The target is 2-oxo-4-hydroxy-4-carboxy-5-ureidoimidazoline decarboxylase from Heyndrickxia.

Target sequence: MMLTIHELNQATQDEFVEQLGGIFEHSPWIPKKAAFFRPFSSLDELHRTMVQIVENSGEDLKLALIREHPNLGERIAMSEDSVSEQKGAGLCDLTRDEYEKFKTANAQYMEKFGFPFILAVRGKNKGQIYGAMLARLDNSREEEIETALQQIYQIAYFRLEELFRTSIENERMEDHEFRSAE

Starting nanobody (VHH), numbered sequentially along the chain: EVQLLESGGGEVQPGGSLRLSCAASGFTLSDDWMSWYRQAPGKQREWVSVIFDDGSILYAESVKGRFTISRDNAKNTLYLQMSSLRAEDTAVYYCVRLEYDDDSSDGDYEAYWGQGTLVTVKP

This is the structural model for those sequences.
Amino acid sequence: MMLTIHELNQATQDEFVEQLGGIFEHSPWIPKKAAFFRPFSSLDELHRTMVQIVENSGEDLKLALIREHPNLGERIAMSEDSVSEQKGAGLCDLTRDEYEKFKTANAQYMEKFGFPFILAVRGKNKGQIYGAMLARLDNSREEEIETALQQIYQIAYFRLEELFRTSIENERMEDHEFRSAE
Amino acid sequence: EVQLLESGGGEVQPGGSLRLSCAASGFTLSDDWMSWYRQAPGKQREWVSVIFDDGSILYAESVKGRFTISRDNAKNTLYLQMSSLRAEDTAVYYCVRLEYDDDSSDGDYEAYWGQGTLVTVKP
């Protein structure tokens, strides 16, 4: 379990890529290149490096990355049973009218852009999420590709935080192990 | 045998330009990751830029917008075009081949370094 920046810096390249495999959906080319820039001094440096790798990739890779991510509107449409997952975003309290508005906006988004609607939802309520969908429907395709990428970068940051937070908690429970690299 | 021969260093005034070249032999330059590093007197080596085998490019923040890495595959040569040079760019610049070896036990790269070429930006 690779749970700290130090452990990631000491990992084999295969371990590094595997541990970071969930950060950007199905895109191992990102952590593969990021491993070149070790050692990293912080989560923020690791995140910034991975963002730079995506930003300097070709449009085909950027679109492939976007298409690998789940469509938020479909996730909203799927689940009265997702109450606990949606609780942080306030999505468990949708009226039928609100639900139909989300579903309609998502269909319009897919029709216009041909790729999933991606939004980092942590810290947002249902009104903010719906407002973002409507505002982004007014974007050009080029503007929306960039907007979707910025959301992916934010999701990646949250996933890195979670990965490191879990490591810190496990490390405290297994505290006093002398060496992490041998 | 792998060889990397840098040239193009010299003295320049602030705001000036230089182009560094790295003639590669013993391998096909476009098959590998190619990079420039630099080392100022009394400092550790510093990454400057990389061009990956797929042609994508990254720059250190300190040189972004001023330096351009490129390669000429027909001449098997790596370039670093430097412009808007500053005193802090004074360093020995190294061409570096990064051979990524999937067959090594840990899946890491092997670095092959040139001899370096000195760039001096006069105050």

Nothing here is measured in an experiment: the structures and all effects on binding are computed predictions.

## Round 1: F52D

Phe52, in the binder's CDR2 loop, rests against target Lys33 and Phe37. With the starting design as the reference, what does F52D do?

The mutation is strongly disfavored by the calculation, and the binder can no longer be placed reliably on the target. Aspartate could in principle pair with lysine, but that apparently cannot replace a ring lying against the hydrocarbon stem of one target residue and the ring of another.

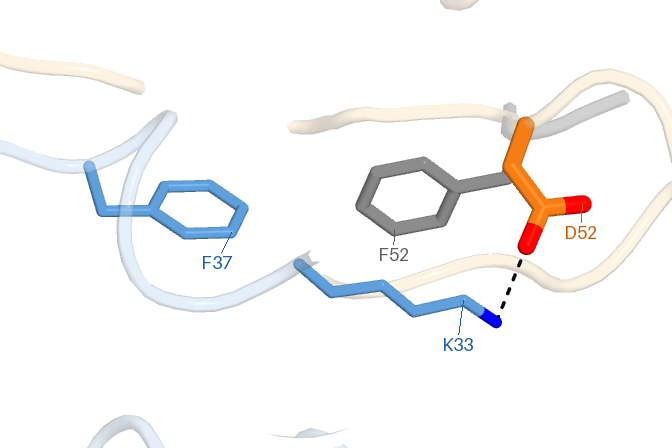
F52D beside target Lys33 and Phe37, with the old side chain gray, the new one orange and the target's residues blue. Dashes in these pictures mark polar contacts in a single prediction; a bond that most other predictions lack is treated as absent in the text.

## Round 2: F52S

What if F52S puts a small, uncharged side chain in place of the ring that touches target Lys33 and Phe37?

This is predicted to be very harmful, and no dependable binding arrangement emerges. Since serine is neutral, the common problem with aspartate is probably the missing ring.

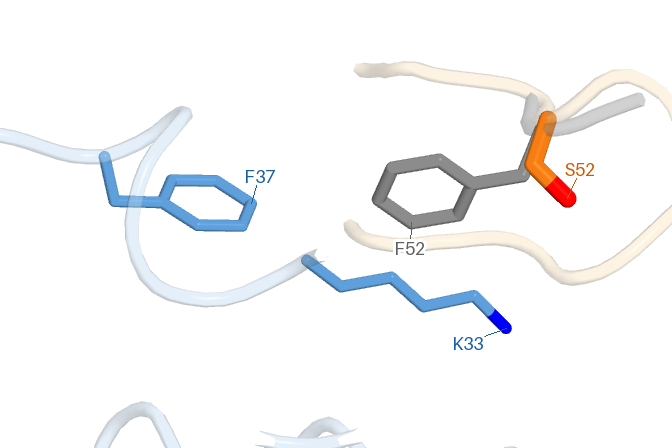
F52S laid onto the earlier design's pose, with target Lys33 and Phe37.

## Round 3: W33E

Binder Trp33, in CDR1, lies against target Lys33 and Phe36. How does W33E fare?

The calculation disfavors it heavily, and the binder's position becomes uncertain. Glutamate offers a charge complementary to the lysine, but it likely cannot cover these two side chains as the broad indole ring does.

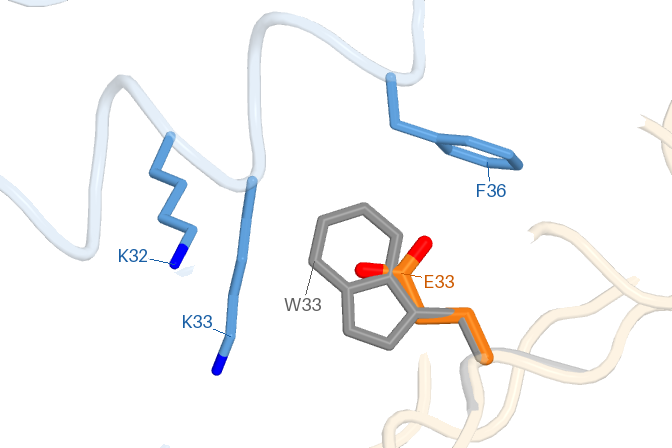
W33E laid onto the earlier design's pose, with target Lys32, Lys33 and Phe36.

## Round 4: F52Q

Glutamine is neutral and reaches farther than serine. What happens when F52Q substitutes it for the binder ring next to target Lys33 and Phe37?

It is predicted to be very harmful, leaving no trustworthy model of the complex. Reach alone seems insufficient, as a flexible polar side chain is a poor stand-in for a flat nonpolar one.

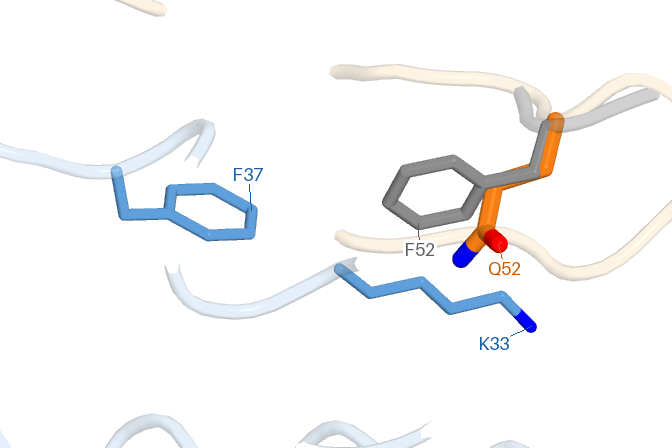
F52Q laid onto the earlier design's pose, with target Lys33 and Phe37.

## Round 5: Y100G

In CDR3, binder Tyr100 leans on target Gln13 and Lys32. What follows when Y100G removes the side chain?

The mutation is predicted to be harmless, but with no gain the reference stays as it is. Gly100 makes no lasting target contact, and the binder sits differently. The tyrosine's contacts may be worth little, or the new placement may compensate for them.

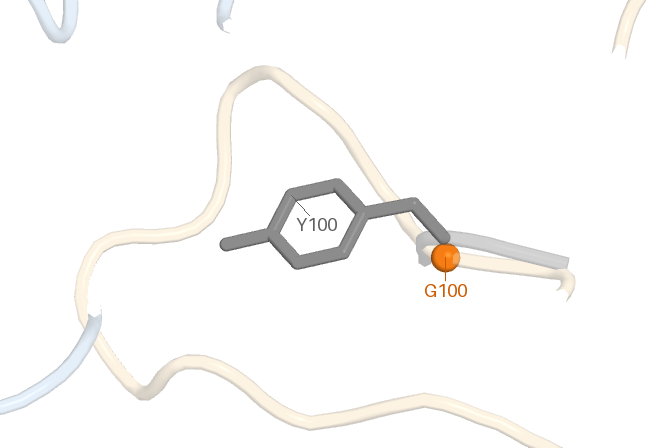
Y100G, with the old binder laid onto the new pose and no target residue close enough to be drawn.

## Round 6: L29I

Binder Leu29, in CDR1, has no consistent contact with the target. Does L29I matter?

The calculation is indifferent, and leucine is kept. Ile29 does not engage the target either, so this exchange of similar nonpolar residues probably leaves the interface undisturbed.

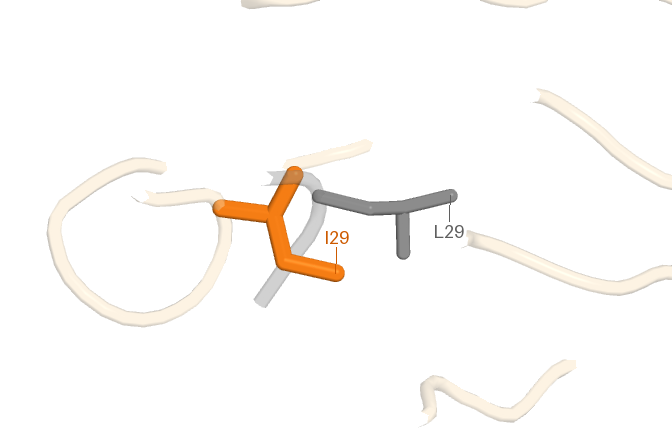
L29I, with no target residue close enough to be drawn.

## Round 7: F52W

Binder Phe52 meets target Lys33 and Phe37 with a single ring. What does the double ring of F52W bring?

The mutation is strongly disfavored by the calculation, which finds no convincing placement for the binder. Tryptophan may be too bulky for the space. Together with the three polar replacements, this suggests that the position needs both the nonpolar character and the size of phenylalanine.

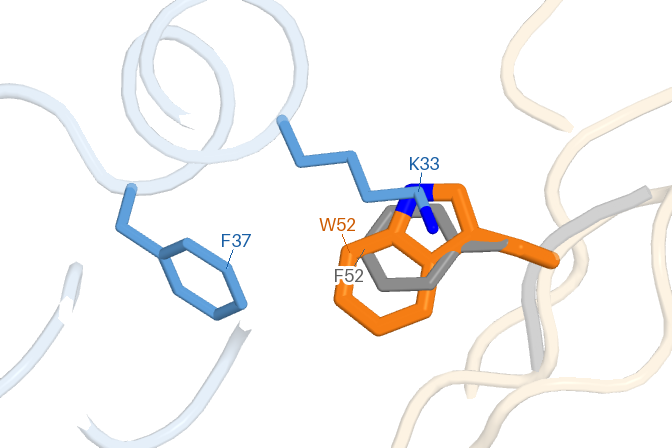
F52W laid onto the earlier design's pose, with target Lys33 and Phe37.

## Round 8: Y109F

Binder Tyr109, in CDR3, holds no regular contact with the target. What comes of removing its hydroxyl with Y109F?

This is predicted to be helpful, and the Y109F design becomes the reference. Phe109 settles against target Gln13. A hydroxyl is costly to bury without a hydrogen-bond partner, so its removal may let the ring sit closer to the target.

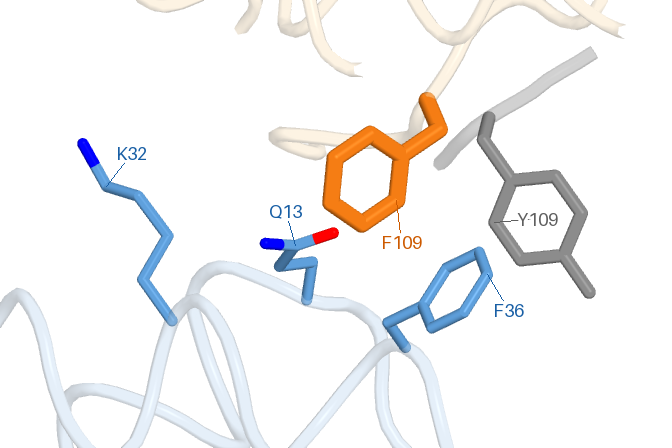
Y109F with target Gln13, Lys32 and Phe36.

## Round 9: F109N

Binder Phe109 now rests on target Gln13. How does F109N, which offers an amide to that glutamine, compare?

The calculation disfavors it, so Phe109 stays. Asn109 only grazes target Gln13. Both asparagine and tyrosine trail phenylalanine here, which points to a preference for a sizeable, wholly nonpolar side chain.

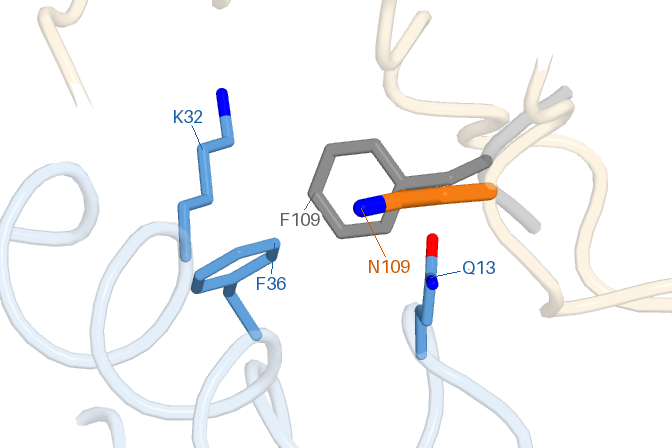
F109N with target Gln13, Lys32 and Phe36.

## Round 10: D106G

Binder Asp106, in CDR3, makes a backbone hydrogen bond to target Thr12. What is the effect of D106G?

It is predicted to be harmless and is not carried forward. Gly106 lacks that bond and just brushes target Asp14. Neither the bond nor the acidic side chain appears essential.

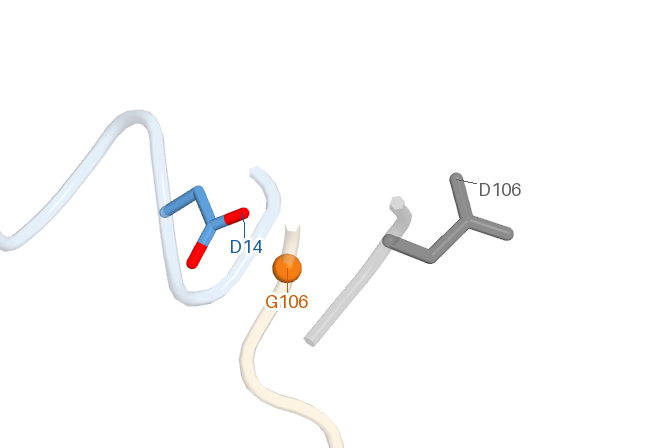
D106G near target Asp14, with the old binder laid onto the new pose.

## Round 11: L58N

In the reference, binder Leu58 of CDR2 touches target Phe37, Gln52 and Asn56. What does L58N do among these partly polar neighbors?

The mutation is predicted to be harmful, and leucine is retained. The binder takes a different position, with Asn58 lying against target Gln52 and hydrogen bonding to it and to target Arg48. These bonds, which must compete with water, probably fail to repay the lost nonpolar contact with target Phe37.

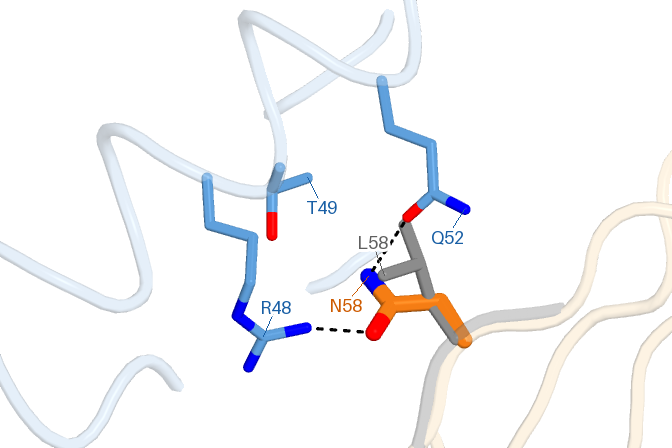
L58N near target Arg48, Thr49 and Gln52, with the old binder laid onto the new pose.

## Round 12: Y100S

Binder Tyr100 currently lies against target Gln13 and Lys32 and hydrogen bonds to target Asp14. What happens with Y100S?

The calculation neither favors nor disfavors it, and the reference is unchanged. Ser100 keeps only a faint contact with target Lys32. As with glycine, losing the ring has little effect, so this tyrosine likely contributes less than its contacts suggest.

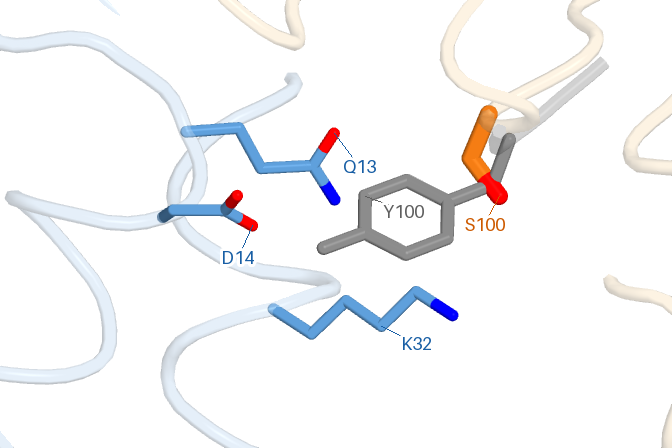
Y100S with target Gln13, Asp14 and Lys32.

## Round 13: S56I

Binder Ser56, in CDR2, hydrogen bonds to target Lys33. What results when S56I trades its hydroxyl for a branched hydrocarbon?

The trade is favored by the calculation, making S56I/Y109F the reference. Ile56 nestles against target Trp29, Lys33, Asn56 and Ser57. Binder Trp33 also regains a contact with target Phe36 that was present at the start. Covering this patch seems to be worth more than the serine's hydrogen bond.

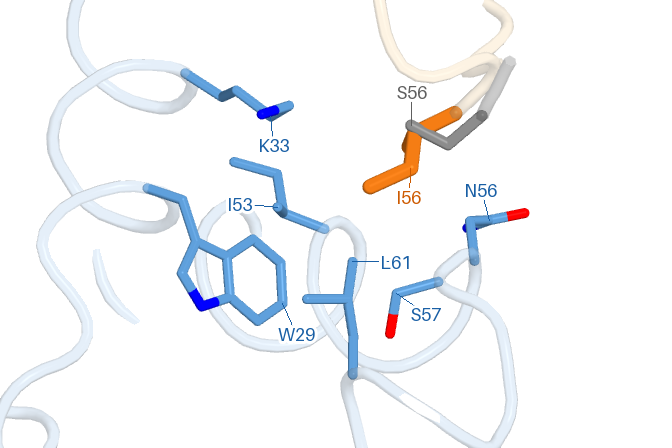
S56I with target Trp29, Lys33, Ile53, Asn56, Ser57 and Leu61.

## Round 14: S104L

Binder Ser104, in CDR3, has no stable partner on the target. What does the added nonpolar bulk of S104L do?

It is predicted to be harmless, with no benefit, so serine stays. Leu104 merely skims target Asp14. A hydrophobic side chain presumably gains little without a matching surface to cover.

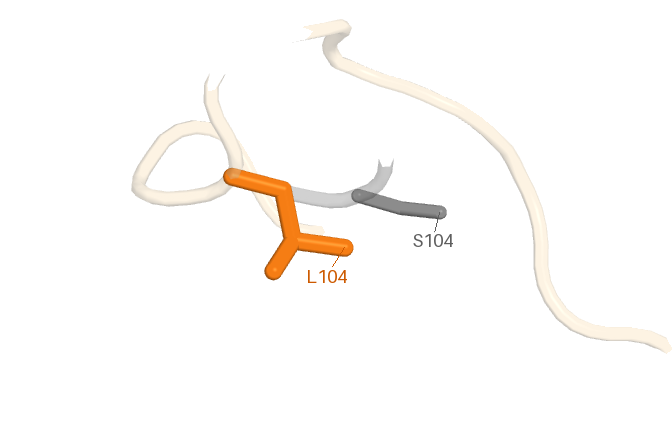
S104L, with no target residue close enough to be drawn.

## Round 15: I56Y

Binder Ile56 sits against target Trp29, Lys33, Asn56 and Ser57. How does the larger side chain of I56Y fare there?

The calculation strongly disfavors it, and Ile56 is kept. Tyr56 touches target Lys33, Ile53, Asn56 and Ser57 and hydrogen bonds to the backbone of Ile53 and Ser57, but no longer meets Trp29. The binder also shifts, parting its Trp33 from target Lys33, its Phe52 from target Phe37 and its Leu58 from target Gln52. Making room for the ring likely costs more elsewhere than the new contacts return.

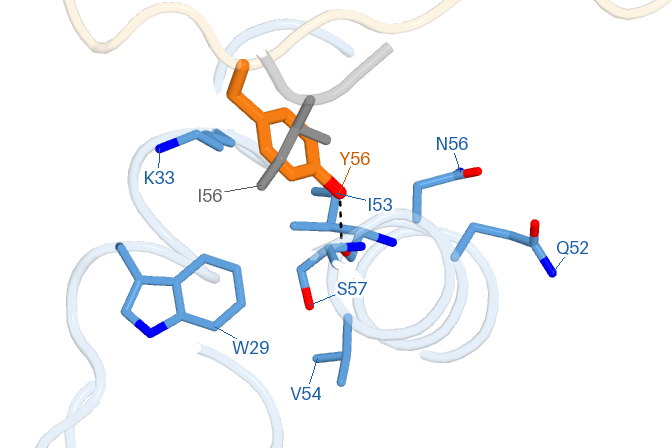
I56Y with target Trp29, Lys33, Gln52, Ile53, Val54, Asn56 and Ser57.

## Round 16: D102G

Binder Asp102, in CDR3, makes glancing contact with target Asp14. What follows when D102G removes one of these two negative charges?

The mutation is predicted to be harmless and is not adopted. Gly102 forms backbone-to-backbone hydrogen bonds with target Gln13 and Asp14. Binder Ser104 gains a similar bond with target Gln13, and binder Tyr100 a hydrogen bond to target Asp14. These added contacts do not explain why the outcome is unchanged.

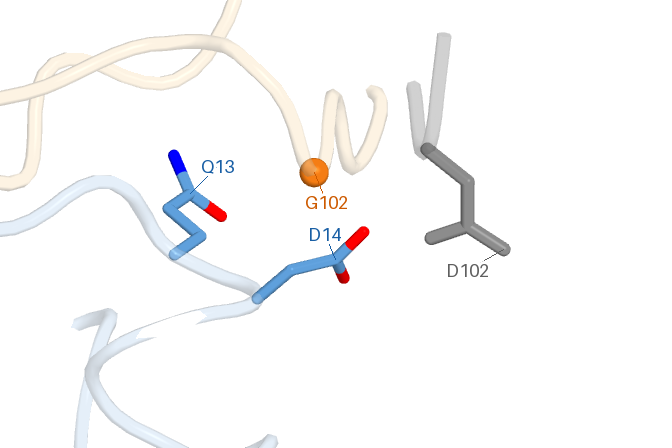
D102G near target Gln13 and Asp14, with the old binder laid onto the new pose.

## Round 17: G107T

The backbone of binder Gly107, in CDR3, hydrogen bonds with that of target Gln13. What does adding a side chain through G107T do?

The calculation finds little difference, so glycine remains. Thr107 lies against target Gln10 and Ala11 and makes a backbone hydrogen bond to target Arg38. The new contacts may roughly balance the lost one.

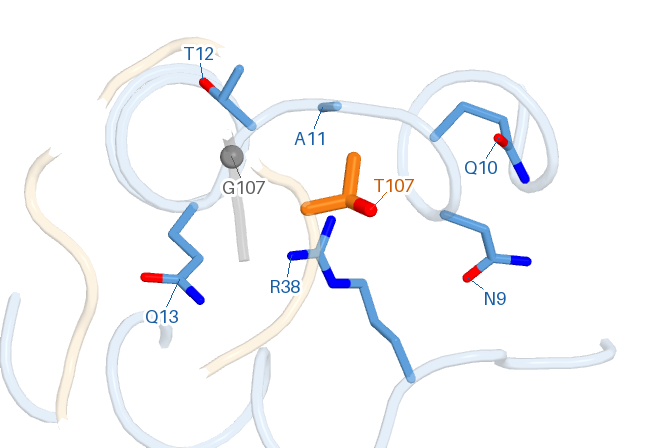
G107T with target Asn9, Gln10, Ala11, Thr12, Gln13 and Arg38.

## What the predictions favor

The best design is S56I/Y109F, which the calculation strongly favors over the starting nanobody and whose interface is predicted with confidence.

Final sequence: EVQLLESGGGEVQPGGSLRLSCAASGFTLSDDWMSWYRQAPGKQREWVSVIFDDGIILYAESVKGRFTISRDNAKNTLYLQMSSLRAEDTAVYYCVRLEYDDDSSDGDFEAYWGQGTLVTVKP

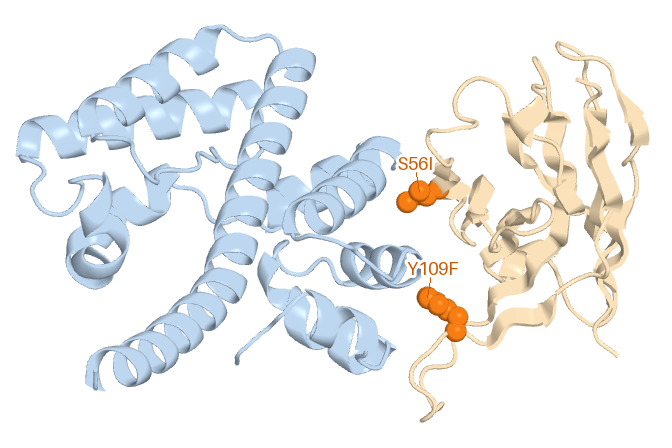
The whole final complex, with the target pale blue, the binder pale orange and the side chains of S56I/Y109F as orange spheres.

The predictions favor a binder that covers target Lys33, Phe36 and Phe37 with closely fitting nonpolar side chains. Binder Trp33 lies against target Lys32, Lys33 and Phe36, and binder Phe52 against target Lys33 and Phe37. Every replacement tried at these two positions is predicted to be very harmful. Binder Tyr37, Trp47, Val50 and Leu98 also gather around target Phe36, and binder Asp54 forms a salt bridge with target Lys33, though no mutation tests their importance.

Around this core, the preferred binder residues are a branched aliphatic Ile56 reaching target Trp29, a nonpolar Leu58 beside target Phe37, Gln52 and Ile53, and the plain ring of Phe109 against target Gln13, Ala35 and Phe36. Binder positions 29, 100, 102, 104, 106 and 107 tolerate the mutations tried but gain nothing from them.

The predictions argue against the polar or charged replacements tried at binder positions 33, 52, 58 and 109, and against oversized rings at 52 and 56. On this surface, predicted binding benefits more from a nonpolar side chain of fitting size than from extra hydrogen bonds.